The target is a Mor transcription activator domain-containing protein from Pasteurellaceae.

Target sequence: MLSFKEFAYAFQSSVQEAEALGLKGEELSSKALKTFQFKCGGLNLYIPKWKSSHQTSDRDKAIIEEFNGINHTELAKKYGLSVQWIYSILRKSKKKQEKAQNETH

Starting nanobody, numbered sequentially along the chain: EVQLQASGGGFVQPGGSLRLSCAASGYRIRLFPVGWFRQAPGKEREFVSAILATEEGTTYYADSVKGRFTISRDNSKNTVYLQMNSLRAEDTATYYCAPGYFRGGKFHPESYDYWGQGTQVTVSS

In silico complex, binder last:
Amino acid sequence: MLSFKEFAYAFQSSVQEAEALGLKGEELSSKALKTFQFKCGGLNLYIPKWKSSHQTSDRDKAIIEEFNGINHTELAKKYGLSVQWIYSILRKSKKKQEKAQNETH
Amino acid sequence: EVQLQASGGGFVQPGGSLRLSCAASGYRIRLFPVGWFRQAPGKEREFVSAILATEEGTTYYADSVKGRFTISRDNSKNTVYLQMNSLRAEDTATYYCAPGYFRGGKFHPESYDYWGQGTQVTVSS
């Protein structure tokens, strides 16, 4: 029911909201967890296996730099993201190149 | 297409009140901070108010609206509200809502893909 995109946003936002309240260290992590539980408690979530690539601004920057106009599916595989997620990252920084190839597993 | 859609604008006399609504489709606003921004013609977009998604629902306001505007959240209706009281001519603008995050003590909206069309508020003298 909870998508991974919603999960990632809710998790990151909970940490940022705790920082916005001026909390640090254990107080920050405890508040972030409580906030996350408040947002998502009682929802089902599938947590995909961890990928070795980081999912920070560094990841998105790398995707943008590696994009050659036609390698959406290769980038999705490399970074463990959906092809639609790759399109979203690229749309913010570049002209539309929407030649999607469905990722096949 | 996922958007936050602002509504509830209109014409009002100085001193009047309006309540704006920010309704989401395609995702759950209970997961995110939500902010209101406004833009008058020929002016830069400016921050109005934001509400956290924490249990306490901490709120933030631009100085120009403190004491007059109240932001609130109703997760059961997937909607954020902006109650605007004691309206003034300088409040005339198109009002937008967006999800976002806090960094450096300021609310940062997400990409423009979430902005929607906005709703016009006109305070006539």

Every structure here, and every gain, loss or lack of change, is computed rather than measured.

## Candidate 1: R28P

Arg28 lies in the nanobody's CDR1 and has no contacts to assign, since the starting design lacks a reliable pose. With proline there, the modelled interface improves, and this becomes the running best. Pro28 only grazes the target's Leu2 and Glu6, so the benefit may come from stiffening the loop.

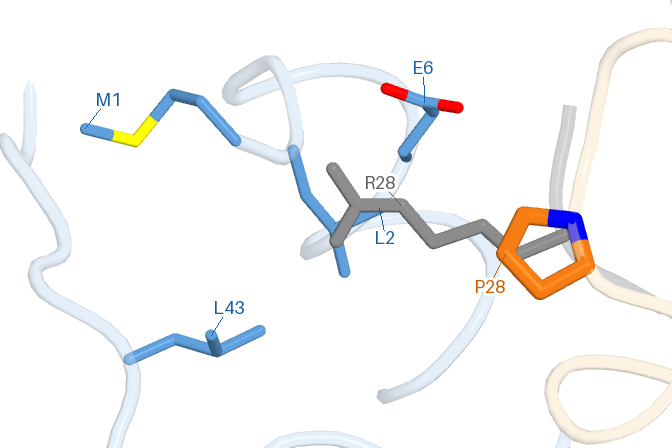
R28P near target Leu2 and Glu6, with the old side chain gray, the new one orange and target residues blue. Each close-up shows one of several predicted models, with close polar atoms joined by dashes; the description keeps to bonds found in a majority of the models.

## Candidate 2: R30D/A53D

Arg30 in CDR1 hydrogen-bonds to the backbone of target Lys39, while the backbone of Ala53 in CDR2 bonds to target Glu17. The modelled interface deteriorates sharply, leaving no dependable pose, and the pair is dropped. Aspartate cannot donate arginine's hydrogen bond, and a negative charge at 53 may repel Glu17. Either could be responsible.

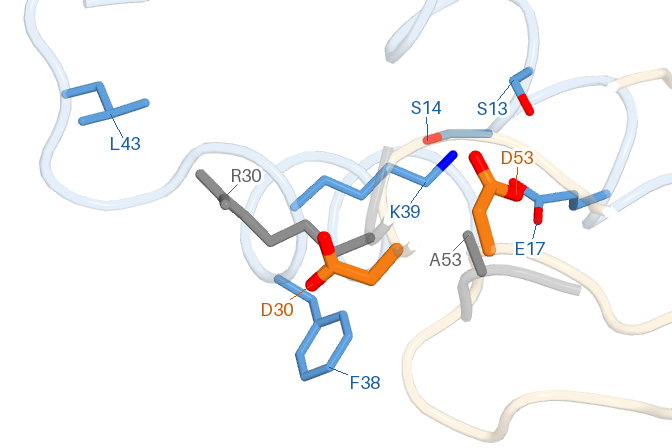
R30D/A53D overlaid near target Glu17 and Lys39.

## Candidate 3: F32H/L52M

Phe32 in CDR1 rests against target Tyr9, and Leu52 in CDR2 against target Glu17 and Leu21. Together the replacements improve the modelled interface, and both are kept. His32 stays on Tyr9, while Met52 retains leucine's partners and adds target Ala20. The longer, flexible methionine plausibly covers this stretch of helix better, though histidine's share cannot be separated out.

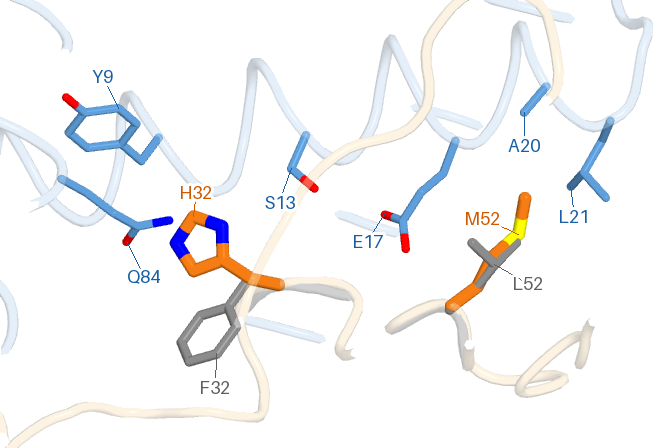
F32H/L52M overlaid near target Tyr9, Glu17, Ala20 and Leu21.

## Candidate 4: L31F/M52V/T58V

Leu31 in CDR1 touches target Leu2, Ala10 and Lys39, with a backbone hydrogen bond to that lysine. In CDR2, Met52 covers target Glu17, Ala20 and Leu21, and Thr58 also meets Leu21. A large deterioration of the modelled interface follows, with no trustworthy pose, so the running best stands. Phenylalanine may crowd its site or valine at 52 may fall short, but the individual effects are unknown.

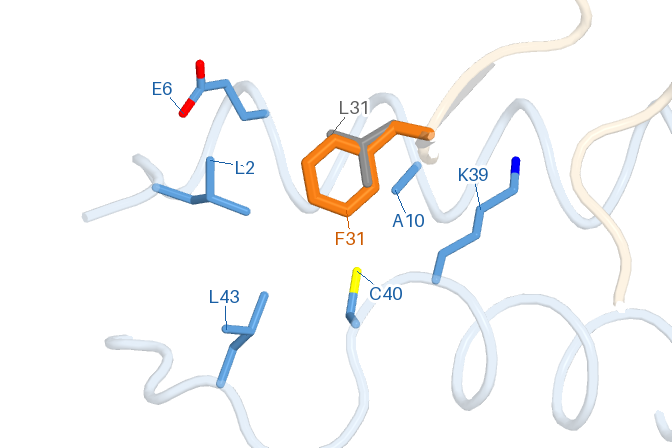
L31F among target Leu2, Ala10 and Lys39.

## Candidate 5: M52L/T54S

Met52 lies across target Glu17, Ala20 and Leu21, and nearby Thr54 contacts target Glu17 and Thr35. These conservative replacements make the modelled interface deteriorate badly, and neither is kept. No convincing pose remains. Leu52 has already supported a pose, which casts suspicion on the methyl group lost at 54, although serine is not tested alone.

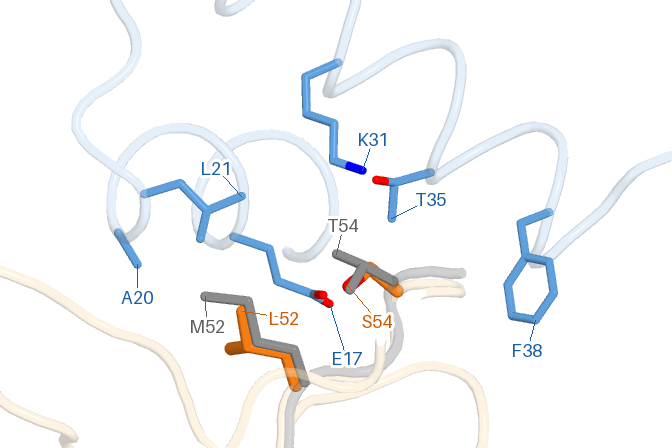
M52L/T54S near target Glu17, Leu21 and Thr35.

## Candidate 6: L31V/M52N/D113S

Leu31 sits among target Leu2, Ala10 and Lys39, and Met52 spans target Glu17, Ala20 and Leu21. Asp113 in CDR3 has no lasting contact. The modelled interface deteriorates so far that the binder cannot be placed reliably, and the candidate is discarded. Shortening both hydrophobic side chains, and making one polar, probably removes too much packing.

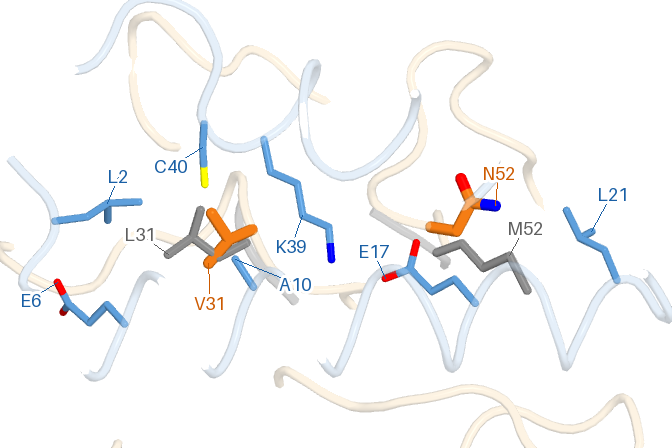
L31V/M52N near target Leu2, Ala10, Glu17 and Leu21.

## Candidate 7: T54V/Y101R/Y114N

Thr54 touches target Glu17 and Thr35. In CDR3, Tyr101 leans on target Gln16, while Tyr114 has no regular partner. This time the modelled interface improves, and all three enter the running best.

Val54 keeps threonine's contacts and adds target Lys31 and a backbone hydrogen bond to Glu17. Arg101 lies along target Tyr9 and Gln16 and hydrogen-bonds to Gln12, while Asn114 makes no stable contact. Arginine's long stem and polar tip seem suited to that surface, but the credit is shared.

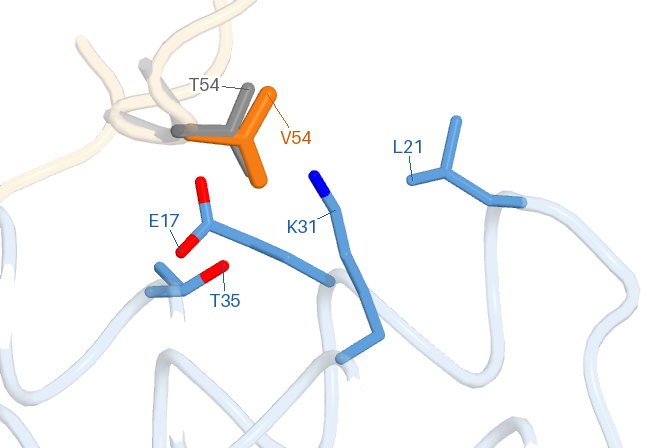
T54V beside target Glu17, Lys31 and Thr35.

## Candidate 8: H32F/R101L

His32 now hydrogen-bonds to target Tyr9 as well as resting against it. Arg101 contacts the same tyrosine and target Gln16, and bonds to Gln12. The modelled interface deteriorates, so histidine and arginine stay.

Phe32 still meets Tyr9, Leu101 touches Tyr9, Ser13 and Gln16, and the binder's Tyr27 picks up target Glu6. Both side-chain hydrogen bonds are gone, however, which suggests that nonpolar packing does not make up for them.

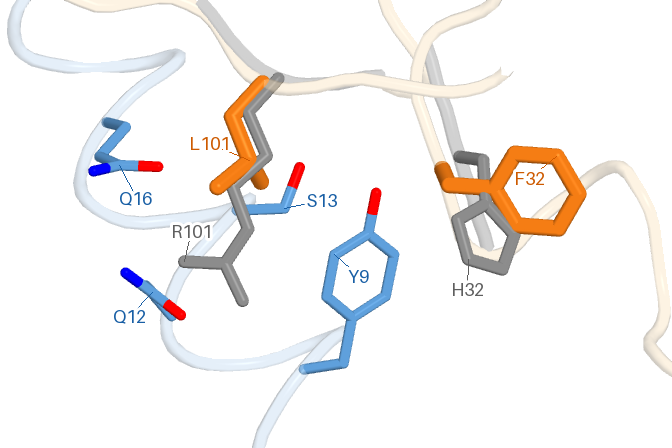
H32F/R101L near target Tyr9, Gln12, Ser13 and Gln16.

## Candidate 9: Y27G/V54T

Tyr27 in CDR1 has no persistent contact in the running best. Val54 touches target Glu17, Lys31 and Thr35, and its backbone bonds to Glu17. The result is an improved modelled interface, and both replacements are carried forward.

Gly27 has no steady partner either, and Thr54 keeps only the packing against Glu17 and Thr35. Elsewhere, Pro28 settles against target Leu2 and Leu31 reaches target Tyr9. Glycine may let CDR1 seat itself better, though that is an inference from a paired change.

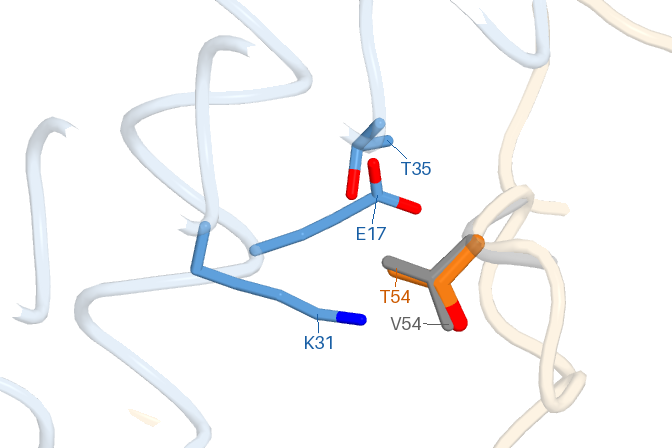
V54T overlaid near target Glu17, Lys31 and Thr35.

## Candidate 10: L31M/P33A/F102Y

Leu31 contacts target Leu2, Tyr9 and Lys39, Pro33 in CDR1 meets target Glu17, and Phe102 in CDR3 covers target Ala20. The modelled interface deteriorates steeply and no credible pose survives, so the set is rejected. Losing proline could loosen CDR1, and tyrosine's hydroxyl may fit poorly near Ala20, but no single cause can be assigned.

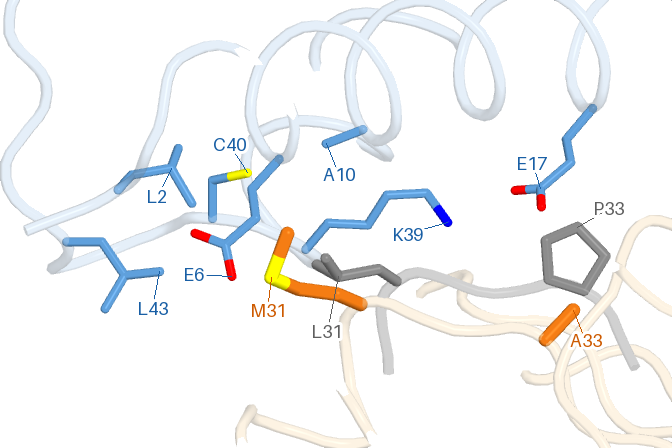
L31M/P33A near target Leu2, Glu17 and Lys39.

## Candidate 11: F102R

Phe102 holds its ring against target Ala20. This one replacement brings a large deterioration in the modelled interface and is not kept.

Arg102 contacts target Tyr9 and Gln12 instead, hydrogen-bonding to Gln12 and, through its backbone, to Gln16. Leu31 gains target Glu6 and a backbone bond to Ser13 but loses Lys39. Met52 leaves Ala20, and Thr58 leaves Leu21. The binder appears to shift, and its new hydrogen bonds apparently cannot repay the lost hydrophobic packing.

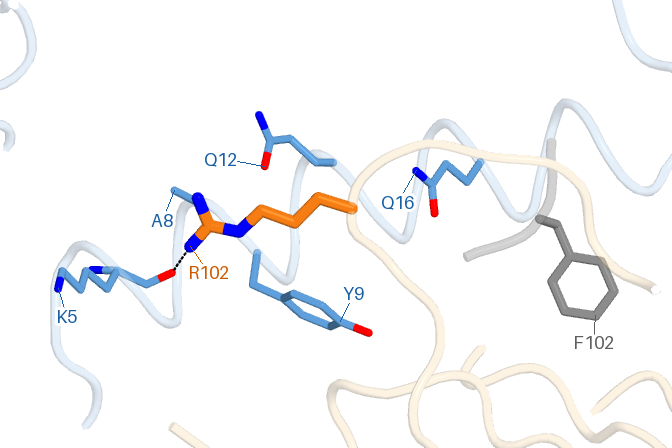
F102R overlaid near target Tyr9, Gln12 and Gln16.

## Candidate 12: L31M/R101W/G105L

Leu31 lies against target Leu2, Tyr9 and Lys39. Arg101 engages target Tyr9, Gln12 and Gln16, and Gly105 in CDR3 just brushes target Ala20. The modelled interface deteriorates markedly, leaving the running best unchanged.

Met31 trades Tyr9 for target Cys40, Trp101 retains only Gln16, and Leu105 still hardly reaches Ala20. Arg30 gains packing against target Phe38 and Lys39, and Pro33 against Ser13. The loss of the Gln12 bond and of contact with Tyr9 likely outweighs these additions.

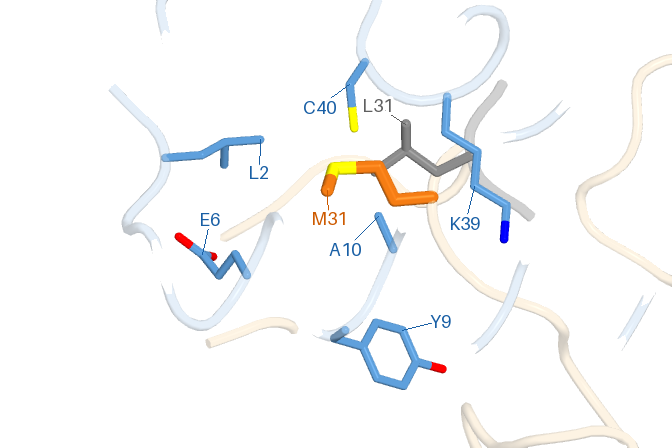
L31M among target Leu2, Tyr9, Lys39 and Cys40.

## Candidate 13: A53E/E55W/R101L

Ala53 bonds through its backbone to target Glu17, Glu55 in CDR2 rests on target Phe38, and Arg101 contacts target Tyr9, Gln12 and Gln16. Here the modelled interface deteriorates severely, with no reliable placement, and nothing is retained. As in candidate 2, an acid at 53 may repel Glu17, but the bulky tryptophan and the missing arginine are also suspects.

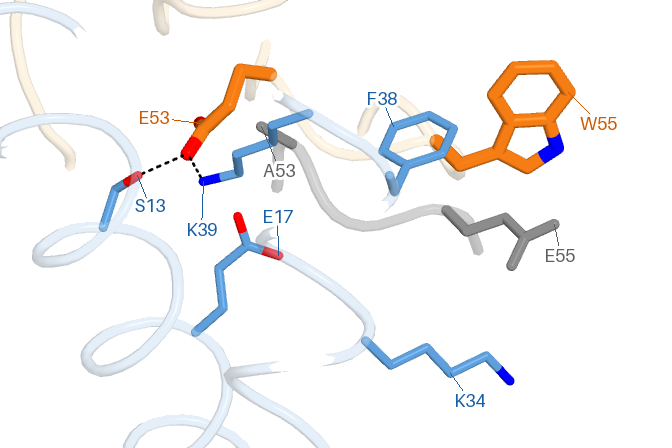
A53E/E55W near target Glu17 and Phe38.

## Candidate 14: R101G

Arg101 runs along target Tyr9 and Gln16 and hydrogen-bonds to Gln12. Without its side chain the modelled interface deteriorates, so arginine stays. Gly101 makes only a glancing contact with Gln16. This isolated replacement supports a real contribution from arginine in the model, although added loop flexibility could also matter.

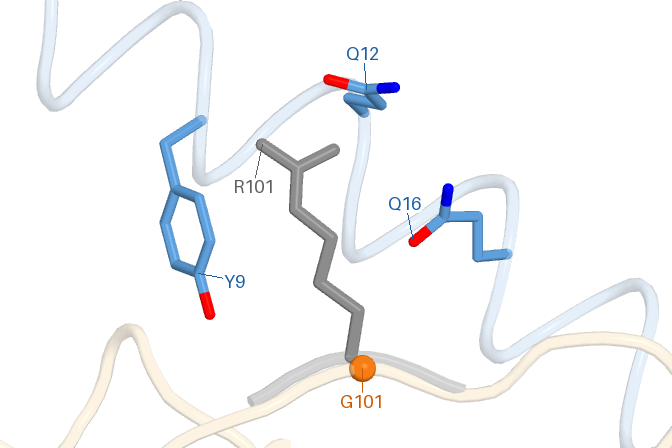
R101G facing target Tyr9, Gln12 and Gln16.

## Candidate 15: P33D

Pro33 sits against target Glu17. Aspartate causes a major deterioration of the modelled interface, leaves no dependable pose and is discarded. It removes proline's backbone restraint and puts a negative charge beside the glutamate, and both may contribute.

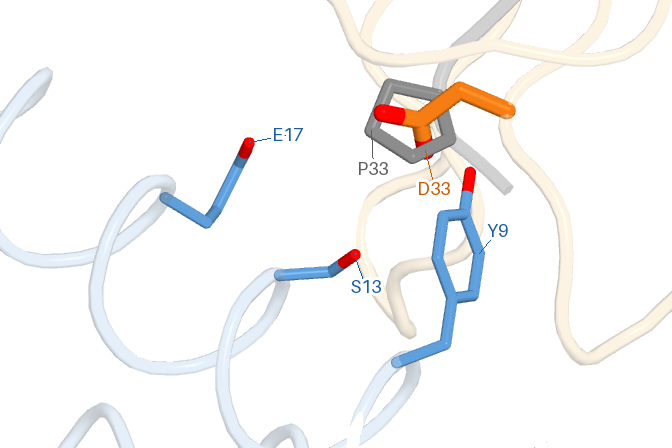
P33D near target Tyr9, Ser13 and Glu17.

## Candidate 16: L31I/P33L/E55L

Leu31 touches target Leu2, Tyr9 and Lys39, Pro33 touches target Glu17, and Glu55 touches target Phe38. The modelled interface deteriorates, and the running best holds.

Ile31 keeps Tyr9 and Lys39 but exchanges Leu2 for Glu6 and Ala10. Leu33 stays on Glu17 and adds a backbone bond to Tyr9, while Leu55 stays on Phe38. However, His32 loses its hydrogen bond to Tyr9 and Met52 loses Ala20, so the cost may lie in disturbing neighbouring contacts.

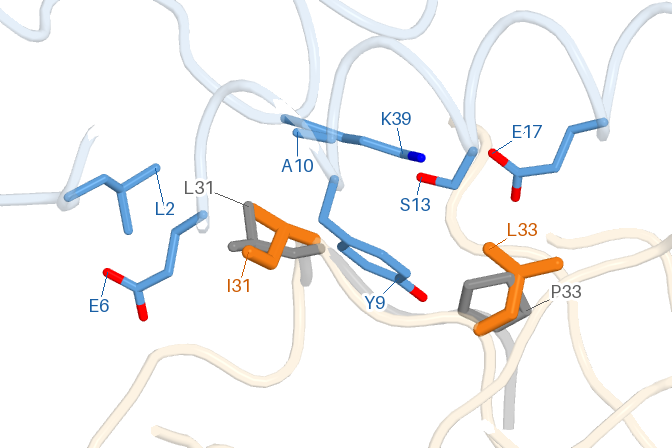
L31I/P33L near target Leu2, Glu6, Tyr9 and Glu17.

## Candidate 17: M52H/E56W/F102T

Met52 covers target Glu17, Ala20 and Leu21, Glu56 in CDR2 forms a salt bridge with target Lys31, and Phe102 rests on Ala20. The modelled interface deteriorates drastically, with no convincing pose, and the candidate is dropped. Removing the salt bridge while making both partners of Ala20 more polar probably costs too much, though the effects cannot be separated.

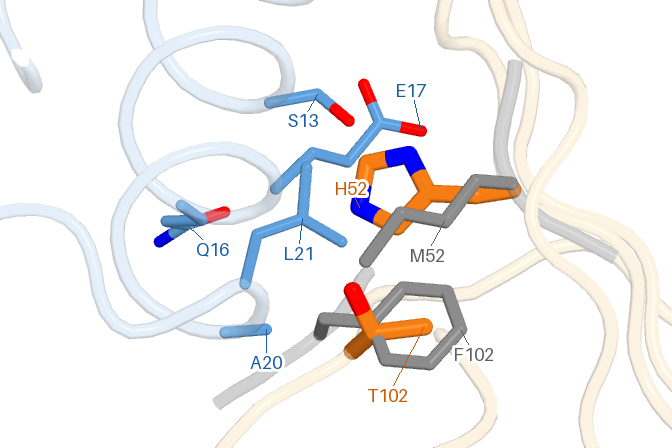
M52H/F102T overlaid near target Glu17, Ala20 and Leu21.

## What the predictions favor

The overall best is candidate 9, which differs from the start by Y27G/R28P/F32H/L52M/Y101R/Y114N. Its modelled interface is greatly improved, though it is predicted with only moderate confidence.

Final sequence: EVQLQASGGGFVQPGGSLRLSCAASGGPIRLHPVGWFRQAPGKEREFVSAIMATEEGTTYYADSVKGRFTISRDNSKNTVYLQMNSLRAEDTATYYCAPGRFRGGKFHPESYDNWGQGTQVTVSS

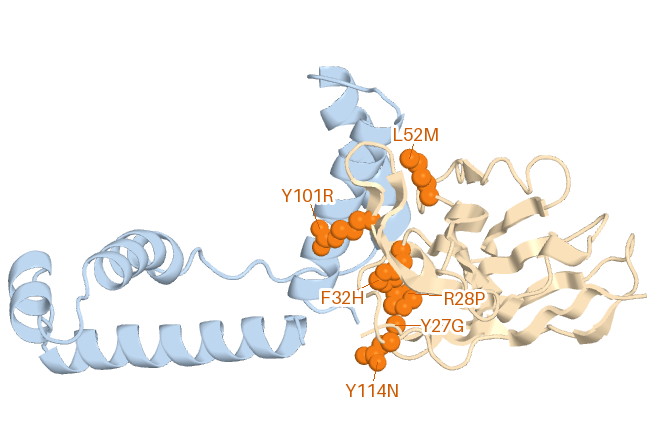
The whole final complex, with the target pale blue, the binder pale orange and side chains that differ from the start as orange spheres.

Around target Tyr9, Gln12 and Gln16, the predictions favor side chains that both pack and hydrogen-bond, namely the binder's His32 and Arg101, backed by a backbone bond from Gly100 to Tyr9. Target Ala20 and Leu21 appear to want hydrophobic cover, which Met52 and Phe102 supply with help from Thr58.

In CDR1, the favored arrangement has glycine at 27, Pro28 on target Leu2, Arg30 bonding to the backbone of Lys39, and Leu31 between Leu2, Tyr9 and Lys39. Beside target Glu17, it has compact, uncharged residues: Pro33, Ala53 and a branched threonine or valine at 54. Glu55 rests on target Phe38 and Glu56 pairs with target Lys31, though neither is tested alone.

The predictions argue against acids next to Glu17, against stripping the side chain from 101, and against trading hydrophobic cover of Ala20 for extra hydrogen bonds. Single replacements give the firmest support for proline at 28 and 33, arginine at 101 and phenylalanine at 102. The other preferences rest on combined changes and are less certain.